Biochemist: The target is a DUF3298 domain-containing protein from Burkholderiales: MLMAACAVEQVPVKLASRMGDVPAQPVHLVKQINLQLDTGYTRTLKSDSMWLNAGSVEQGEVYRPYKDVFTVEGAHIHEAYLVVSDHKLVGFYLPAEQAFSPLRPGVPIAFQQ

The starting minibinder is: NLRSIGKNKNYSGKELRKLQKEDKKFIKEMVKLFDEYDGKLDDEKNRKIYKKKSKKIFKKYEKVLKQQ

Structural biologist: Every structure and outcome here is a computed prediction, untested by experiment.

Biochemist: Phe58, in the binder's second helix, rests against target Thr71, Ile77, His78 and Glu79. Does p.Phe58Arg weaken binding?

Structural biologist: Yes, it is predicted to, and no reliable pose emerges. A charged side chain probably suits this partly hydrophobic patch poorly.

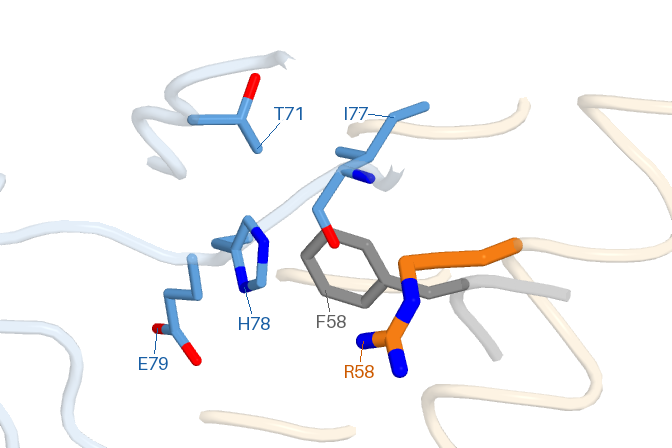
Substitution p.Phe58Arg near target Thr71, Ile77, His78 and Glu79, with the old side chain gray, the new one orange and target residues blue. Each close-up shows one of several predicted models, with close polar atoms joined by dashes; the discussion ignores those that don't recur across predictions.

Biochemist: At the same spot, does p.Phe58Ile give better affinity than the starting design has?

Structural biologist: Yes, far better predicted affinity, making it the current lead. Ile58 contacts only target Ile77, while binder Met30 now reaches target Glu79. A smaller hydrophobe may let the helices settle more comfortably.

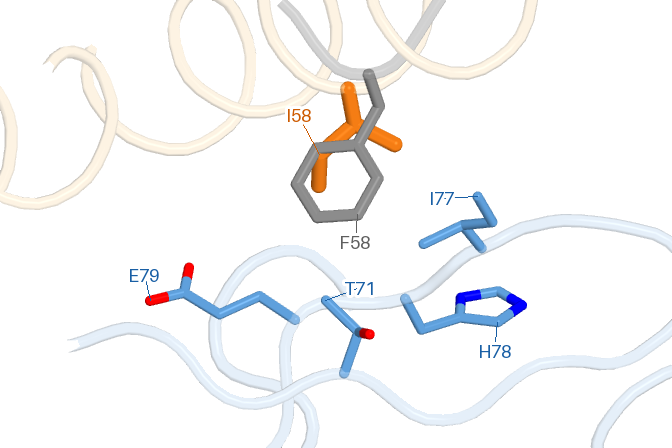
Substitution p.Phe58Ile near target Thr71, Ile77, His78 and Glu79.

Biochemist: Met30, in the binder's first helix, lies against target Val69 and Glu79. How does p.Met30Phe change binding?

Structural biologist: It erodes predicted binding. Phenylalanine keeps both partners, but binder Tyr50 loses its hydrogen bond to target Glu79. The rigid ring may fit less well than flexible methionine.

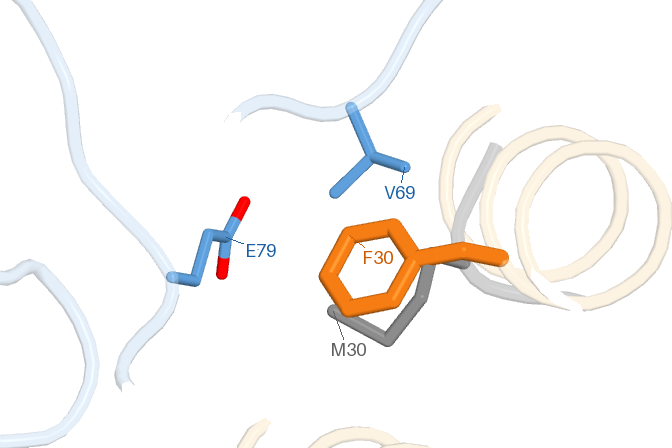
Substitution p.Met30Phe beside target Val69 and Glu79.

Biochemist: Binder loop residue Asp38 has no lasting target contact. Is p.Asp38Glu an upgrade?

Structural biologist: More of a sidegrade in the predictions, so the lead stands. The longer acid finds no steady partner either.

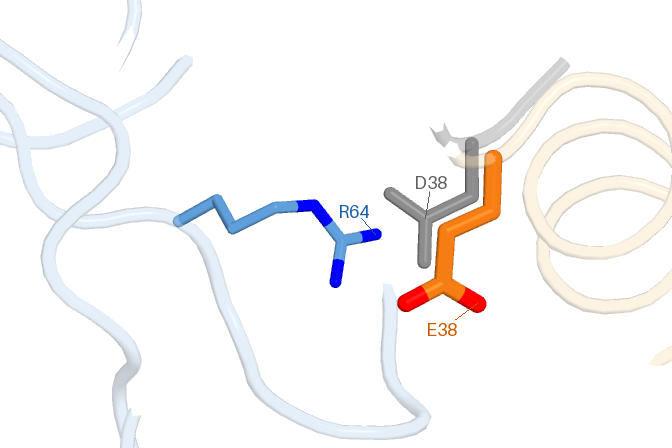
Substitution p.Asp38Glu with target Arg64.

Biochemist: Val31, in the binder's first helix, sits against target Lys67 and Asp68. Is p.Val31Lys worth it?

Structural biologist: Probably not; binding is predicted to fall sharply. With no dependable pose, the cause is unclear.

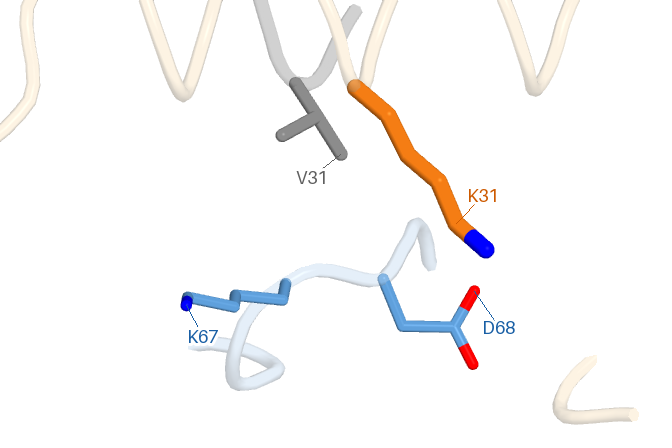
Substitution p.Val31Lys near target Lys67 and Asp68.

Biochemist: Nearby, binder Ile27 touches target Val69. Will p.Ile27Val let the binder engage more strongly?

Structural biologist: Yes, more strongly in the model, and this becomes the current lead. Valine keeps the same contact, so the contacts don't explain the gain.

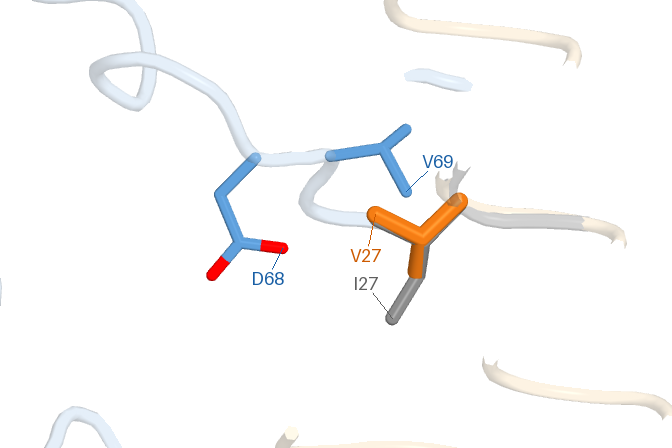
Substitution p.Ile27Val near target Asp68 and Val69.

Biochemist: Binder Ile58 leans on target Ile77. Does p.Ile58Lys weaken binding?

Structural biologist: Yes, severely, by prediction. Lysine still touches Ile77 and hydrogen-bonds to its backbone, but the pose shifts and binder Glu62 loses its own bond there. As with arginine, charge seems a poor replacement for a hydrophobe.

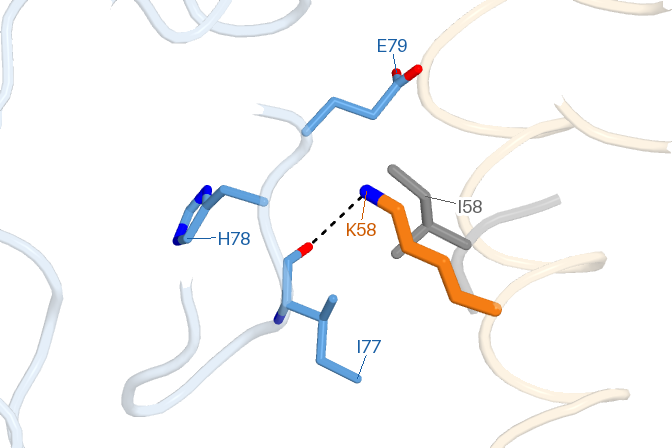
Substitution p.Ile58Lys near target Ile77, His78 and Glu79.

Biochemist: Next come p.Arg3Asn, p.Phe26Lys, p.Glu62Asp and p.Leu65Gln together. Binder Arg3 salt-bridges target Asp68, hydrogen-bonds to Val69's backbone and lies near Arg43. Binder Phe26 covers target Val69 and Thr71; binder Glu62 bonds to target Ile77, which binder Leu65 grazes. Does affinity beat the current lead's?

Structural biologist: No, predicted affinity is far poorer, without a trustworthy pose. Losing the Phe26 packing could matter, but no single substitution can be blamed.

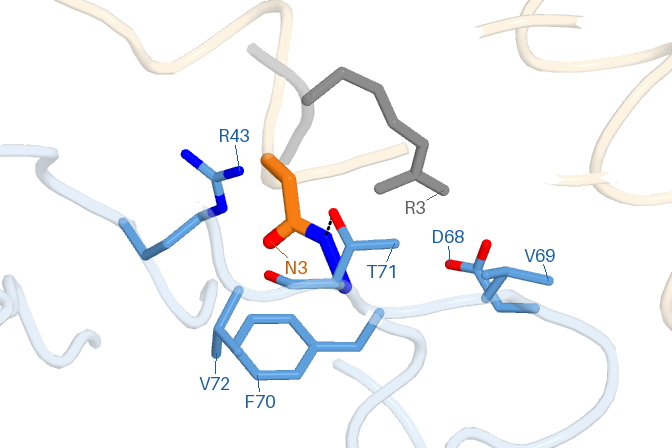
Substitution p.Arg3Asn near target Arg43, Asp68, Val69 and Thr71.

Biochemist: Back to binder Met30, against target Val69 and Glu79. What does p.Met30Arg do to binding?

Structural biologist: It lowers modelled binding, despite keeping both contacts and adding a salt bridge to Glu79. The pose moves, costing the contacts of binder Phe26, Val31 and Tyr50 with target Thr71, Asp68 and Glu79, respectively. The ion pair apparently cannot repay that disruption.

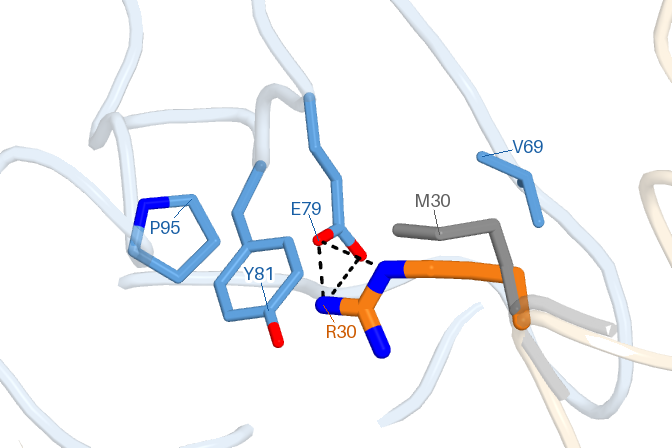
Substitution p.Met30Arg near target Val69, Glu79 and Tyr81.

Biochemist: Arg3, in the binder's opening loop, holds target Asp68 and Val69 but faces the like charge of target Arg43. Is p.Arg3Tyr an upgrade?

Structural biologist: No, a predicted sidegrade, and it isn't kept. Tyrosine only brushes target Arg43, Thr44 and Glu73, while binder Asn1 gains a hydrogen bond to Arg43. Arginine's bonds seem dispensable, perhaps offset by repulsion.

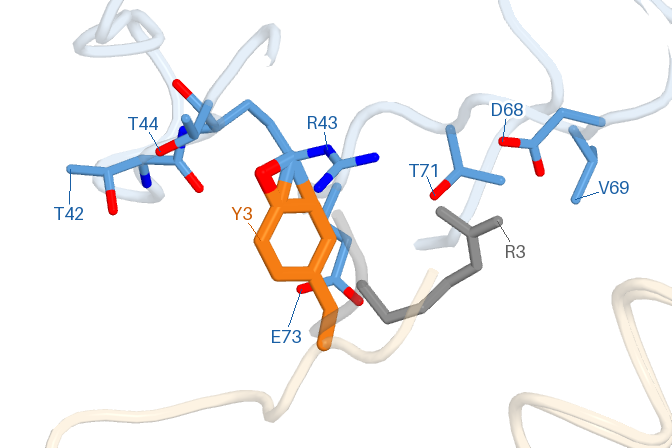
Substitution p.Arg3Tyr near target Arg43, Thr44, Asp68, Val69 and Glu73.

Biochemist: Consider p.Lys7Leu, p.Met30Ser, p.Val31Gln and p.Lys51Val combined. The old binder residues respectively skim target Tyr41, contact Val69 and Glu79, meet Lys67 and Asp68, and touch Ala96. Worth it?

Structural biologist: Probably not; a steep drop in binding is expected, and the placement is uncertain. Stripping hydrophobic surface from the first helix may contribute, though the effects cannot be separated.

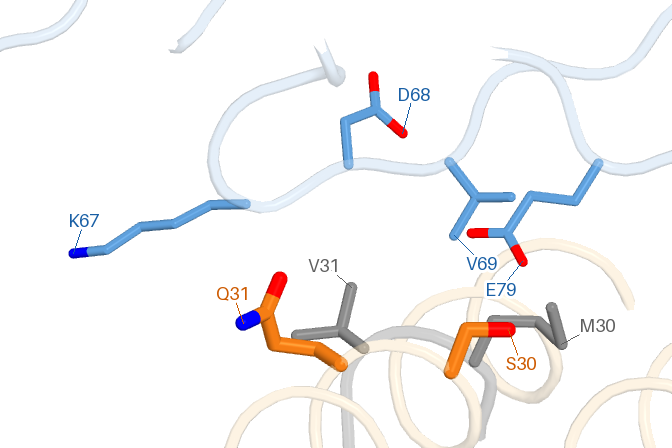
Substitutions p.Val31Gln and p.Met30Ser near target Lys67, Asp68, Val69 and Glu79.

Biochemist: Phe34, in the binder's first helix, lies against target Arg64. Will p.Phe34Arg make it engage more strongly?

Structural biologist: Yes, binding is computed to strengthen, giving a new lead. Arginine still lies against Arg64, but also hydrogen-bonds to the backbone of target Pro65 and Asp68 and salt-bridges Glu79. Those bonds, impossible for phenylalanine, probably outweigh the neighboring positive charge.

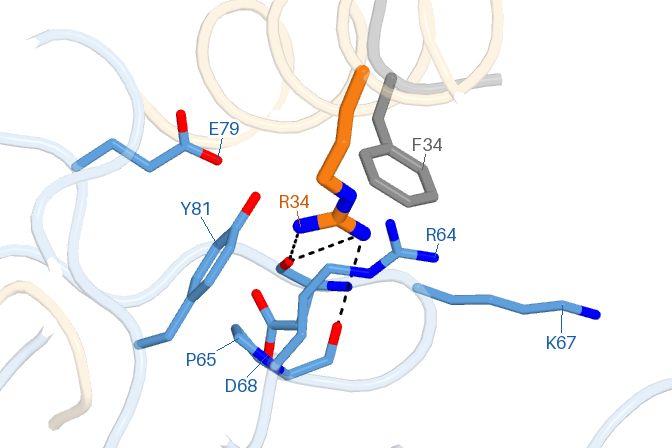
Substitution p.Phe34Arg among target Arg64, Pro65, Asp68 and Glu79.

Biochemist: Binder Val31 still contacts target Lys67 and Asp68. Does p.Val31Arg weaken binding?

Structural biologist: No, predicted binding looks unaffected, and valine stays. Arginine touches only Lys67. Positive charge alone therefore hardly explains the lysine result, although that variant came from an earlier lead.

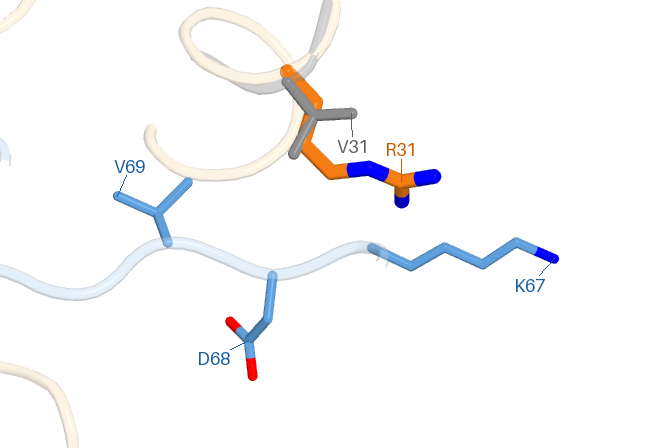
Substitution p.Val31Arg near target Lys67, Asp68 and Val69.

Biochemist: With binder Met30 spanning target Val69 and Glu79, does p.Met30Ile improve on the current lead's affinity?

Structural biologist: No, modelled affinity is poorer. Isoleucine keeps Val69 but misses Glu79, and the binder's N-terminus loses hydrogen bonds to target Arg43 and Thr44. Together with phenylalanine and arginine, this suggests the site prefers something long, flexible and uncharged.

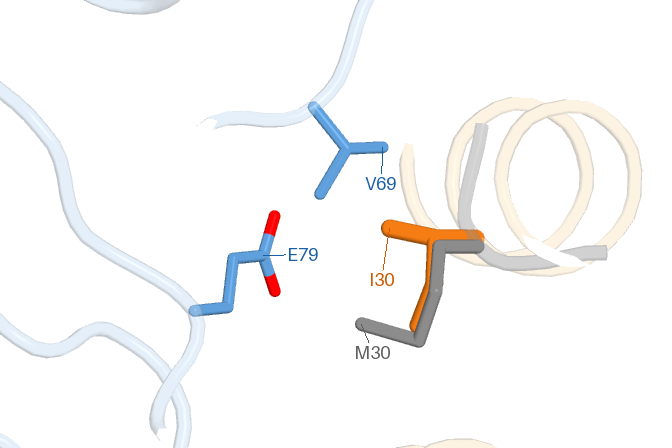
Substitution p.Met30Ile beside target Val69 and Glu79.

Biochemist: Glu62, in the binder's second helix, touches target Ile77 and hydrogen-bonds to its backbone. How does p.Glu62Phe change binding?

Structural biologist: It leaves predicted binding as is, so the lead is unchanged. The ring contacts Ile77 without the hydrogen bond; hydrophobic packing may make up the difference.

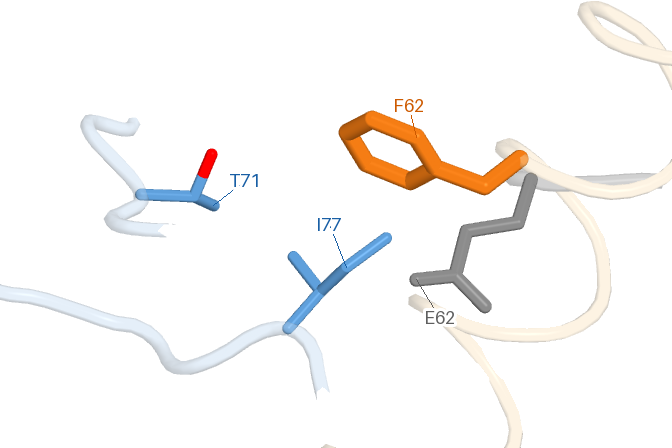
Substitution p.Glu62Phe near target Thr71 and Ile77, with the old binder laid onto the new pose.

Biochemist: Now take p.Asp23Leu, p.Asp38Glu, p.Lys55Glu and p.Lys66Arg together. Of the old binder residues, only Asp38 has a steady partner, now salt-bridging target Arg64. Is this variant an upgrade?

Structural biologist: Yes, a predicted upgrade, and all four enter the lead. The pose shifts, and binder Arg66, on the second helix, salt-bridges target Glu73, hydrogen-bonds to Ala75's backbone and rests on Ile77. Binder Glu38 keeps the Arg64 bridge, Leu23 has no steady contact, and Glu55 sits near the like charge of target Glu97. Arg66 is a plausible contributor, but no variant isolates it.

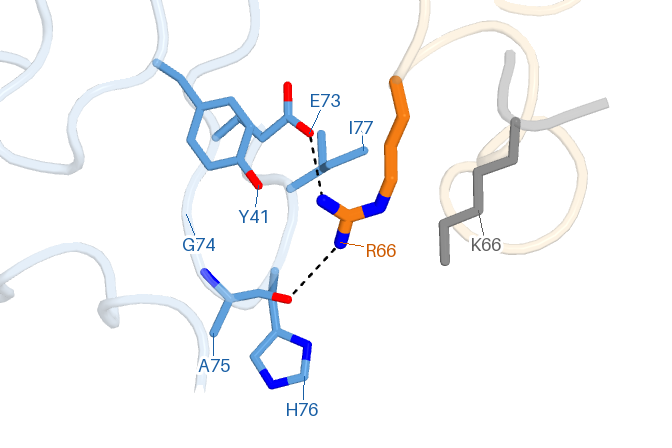
Substitution p.Lys66Arg near target Glu73, Ala75 and Ile77, with the old binder laid onto the new pose.

Biochemist: Lys51, in the binder's second helix, touches target Ala96. Is p.Lys51Arg worth it?

Structural biologist: Not for binding; no change is expected, and lysine stays. Arginine also reaches target Glu97, but forms no salt bridge, which may be why it adds little.

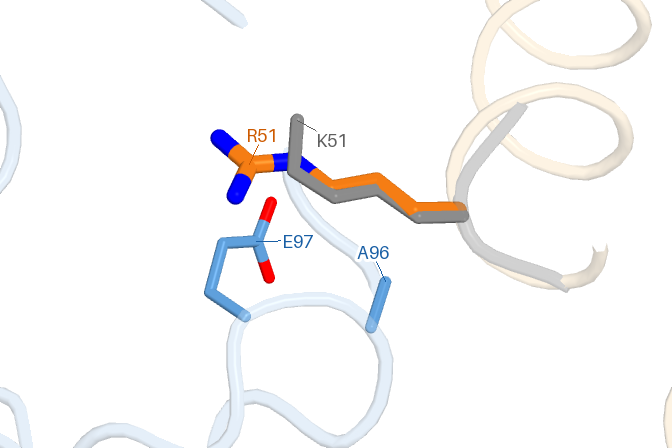
Substitution p.Lys51Arg beside target Ala96 and Glu97.

Biochemist: Which design is best overall?

Structural biologist: The one carrying p.Asp23Leu, p.Ile27Val, p.Phe34Arg, p.Asp38Glu, p.Lys55Glu, p.Phe58Ile and p.Lys66Arg. Its interface is confidently modelled, and its predicted binding far exceeds the start's.

Its sequence is: NLRSIGKNKNYSGKELRKLQKELKKFVKEMVKLRDEYEGKLDDEKNRKIYKKKSEKIIKKYEKVLRQQ

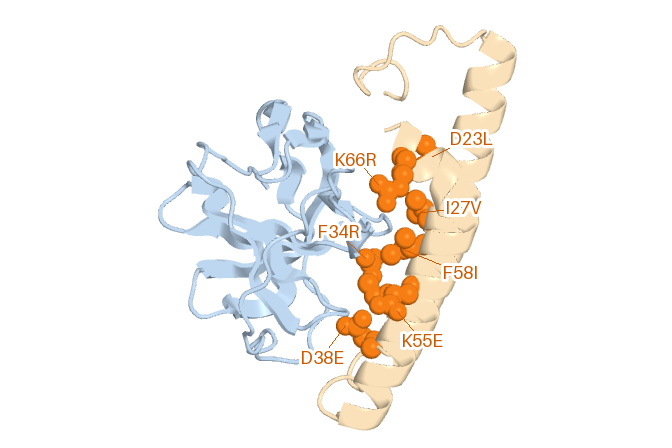
The final complex, with the target pale blue, the binder pale orange and side chains differing from the start as orange spheres.

Biochemist: So what does this target want from a binder?

Structural biologist: The predictions favor hydrophobic cover over target Val69 and Ile77. Binder Phe26, Val27 and Met30 cover the first, with valine preferred to isoleucine at 27 and methionine the best tried at 30. Binder Ile58 and Leu65 cover the second, with a compact hydrophobe favored at 58.

Around those patches, they favor polar side chains with well-placed partners, most clearly binder Arg34 reaching target Glu79 and the backbone of Pro65 and Asp68. Binder Tyr50 with target Glu79, Glu38 with Arg64, and Arg66 with Glu73 extend that network, though their individual worth is unproven. Binder positions 3, 51 and 62 each tolerate the single replacement tried alone.

The predictions argue against positive charge at binder position 58, a ring, branch or charge at 30, and lysine at 31. They also warn against prizing a new salt bridge or hydrogen bond when it displaces the contacts around it.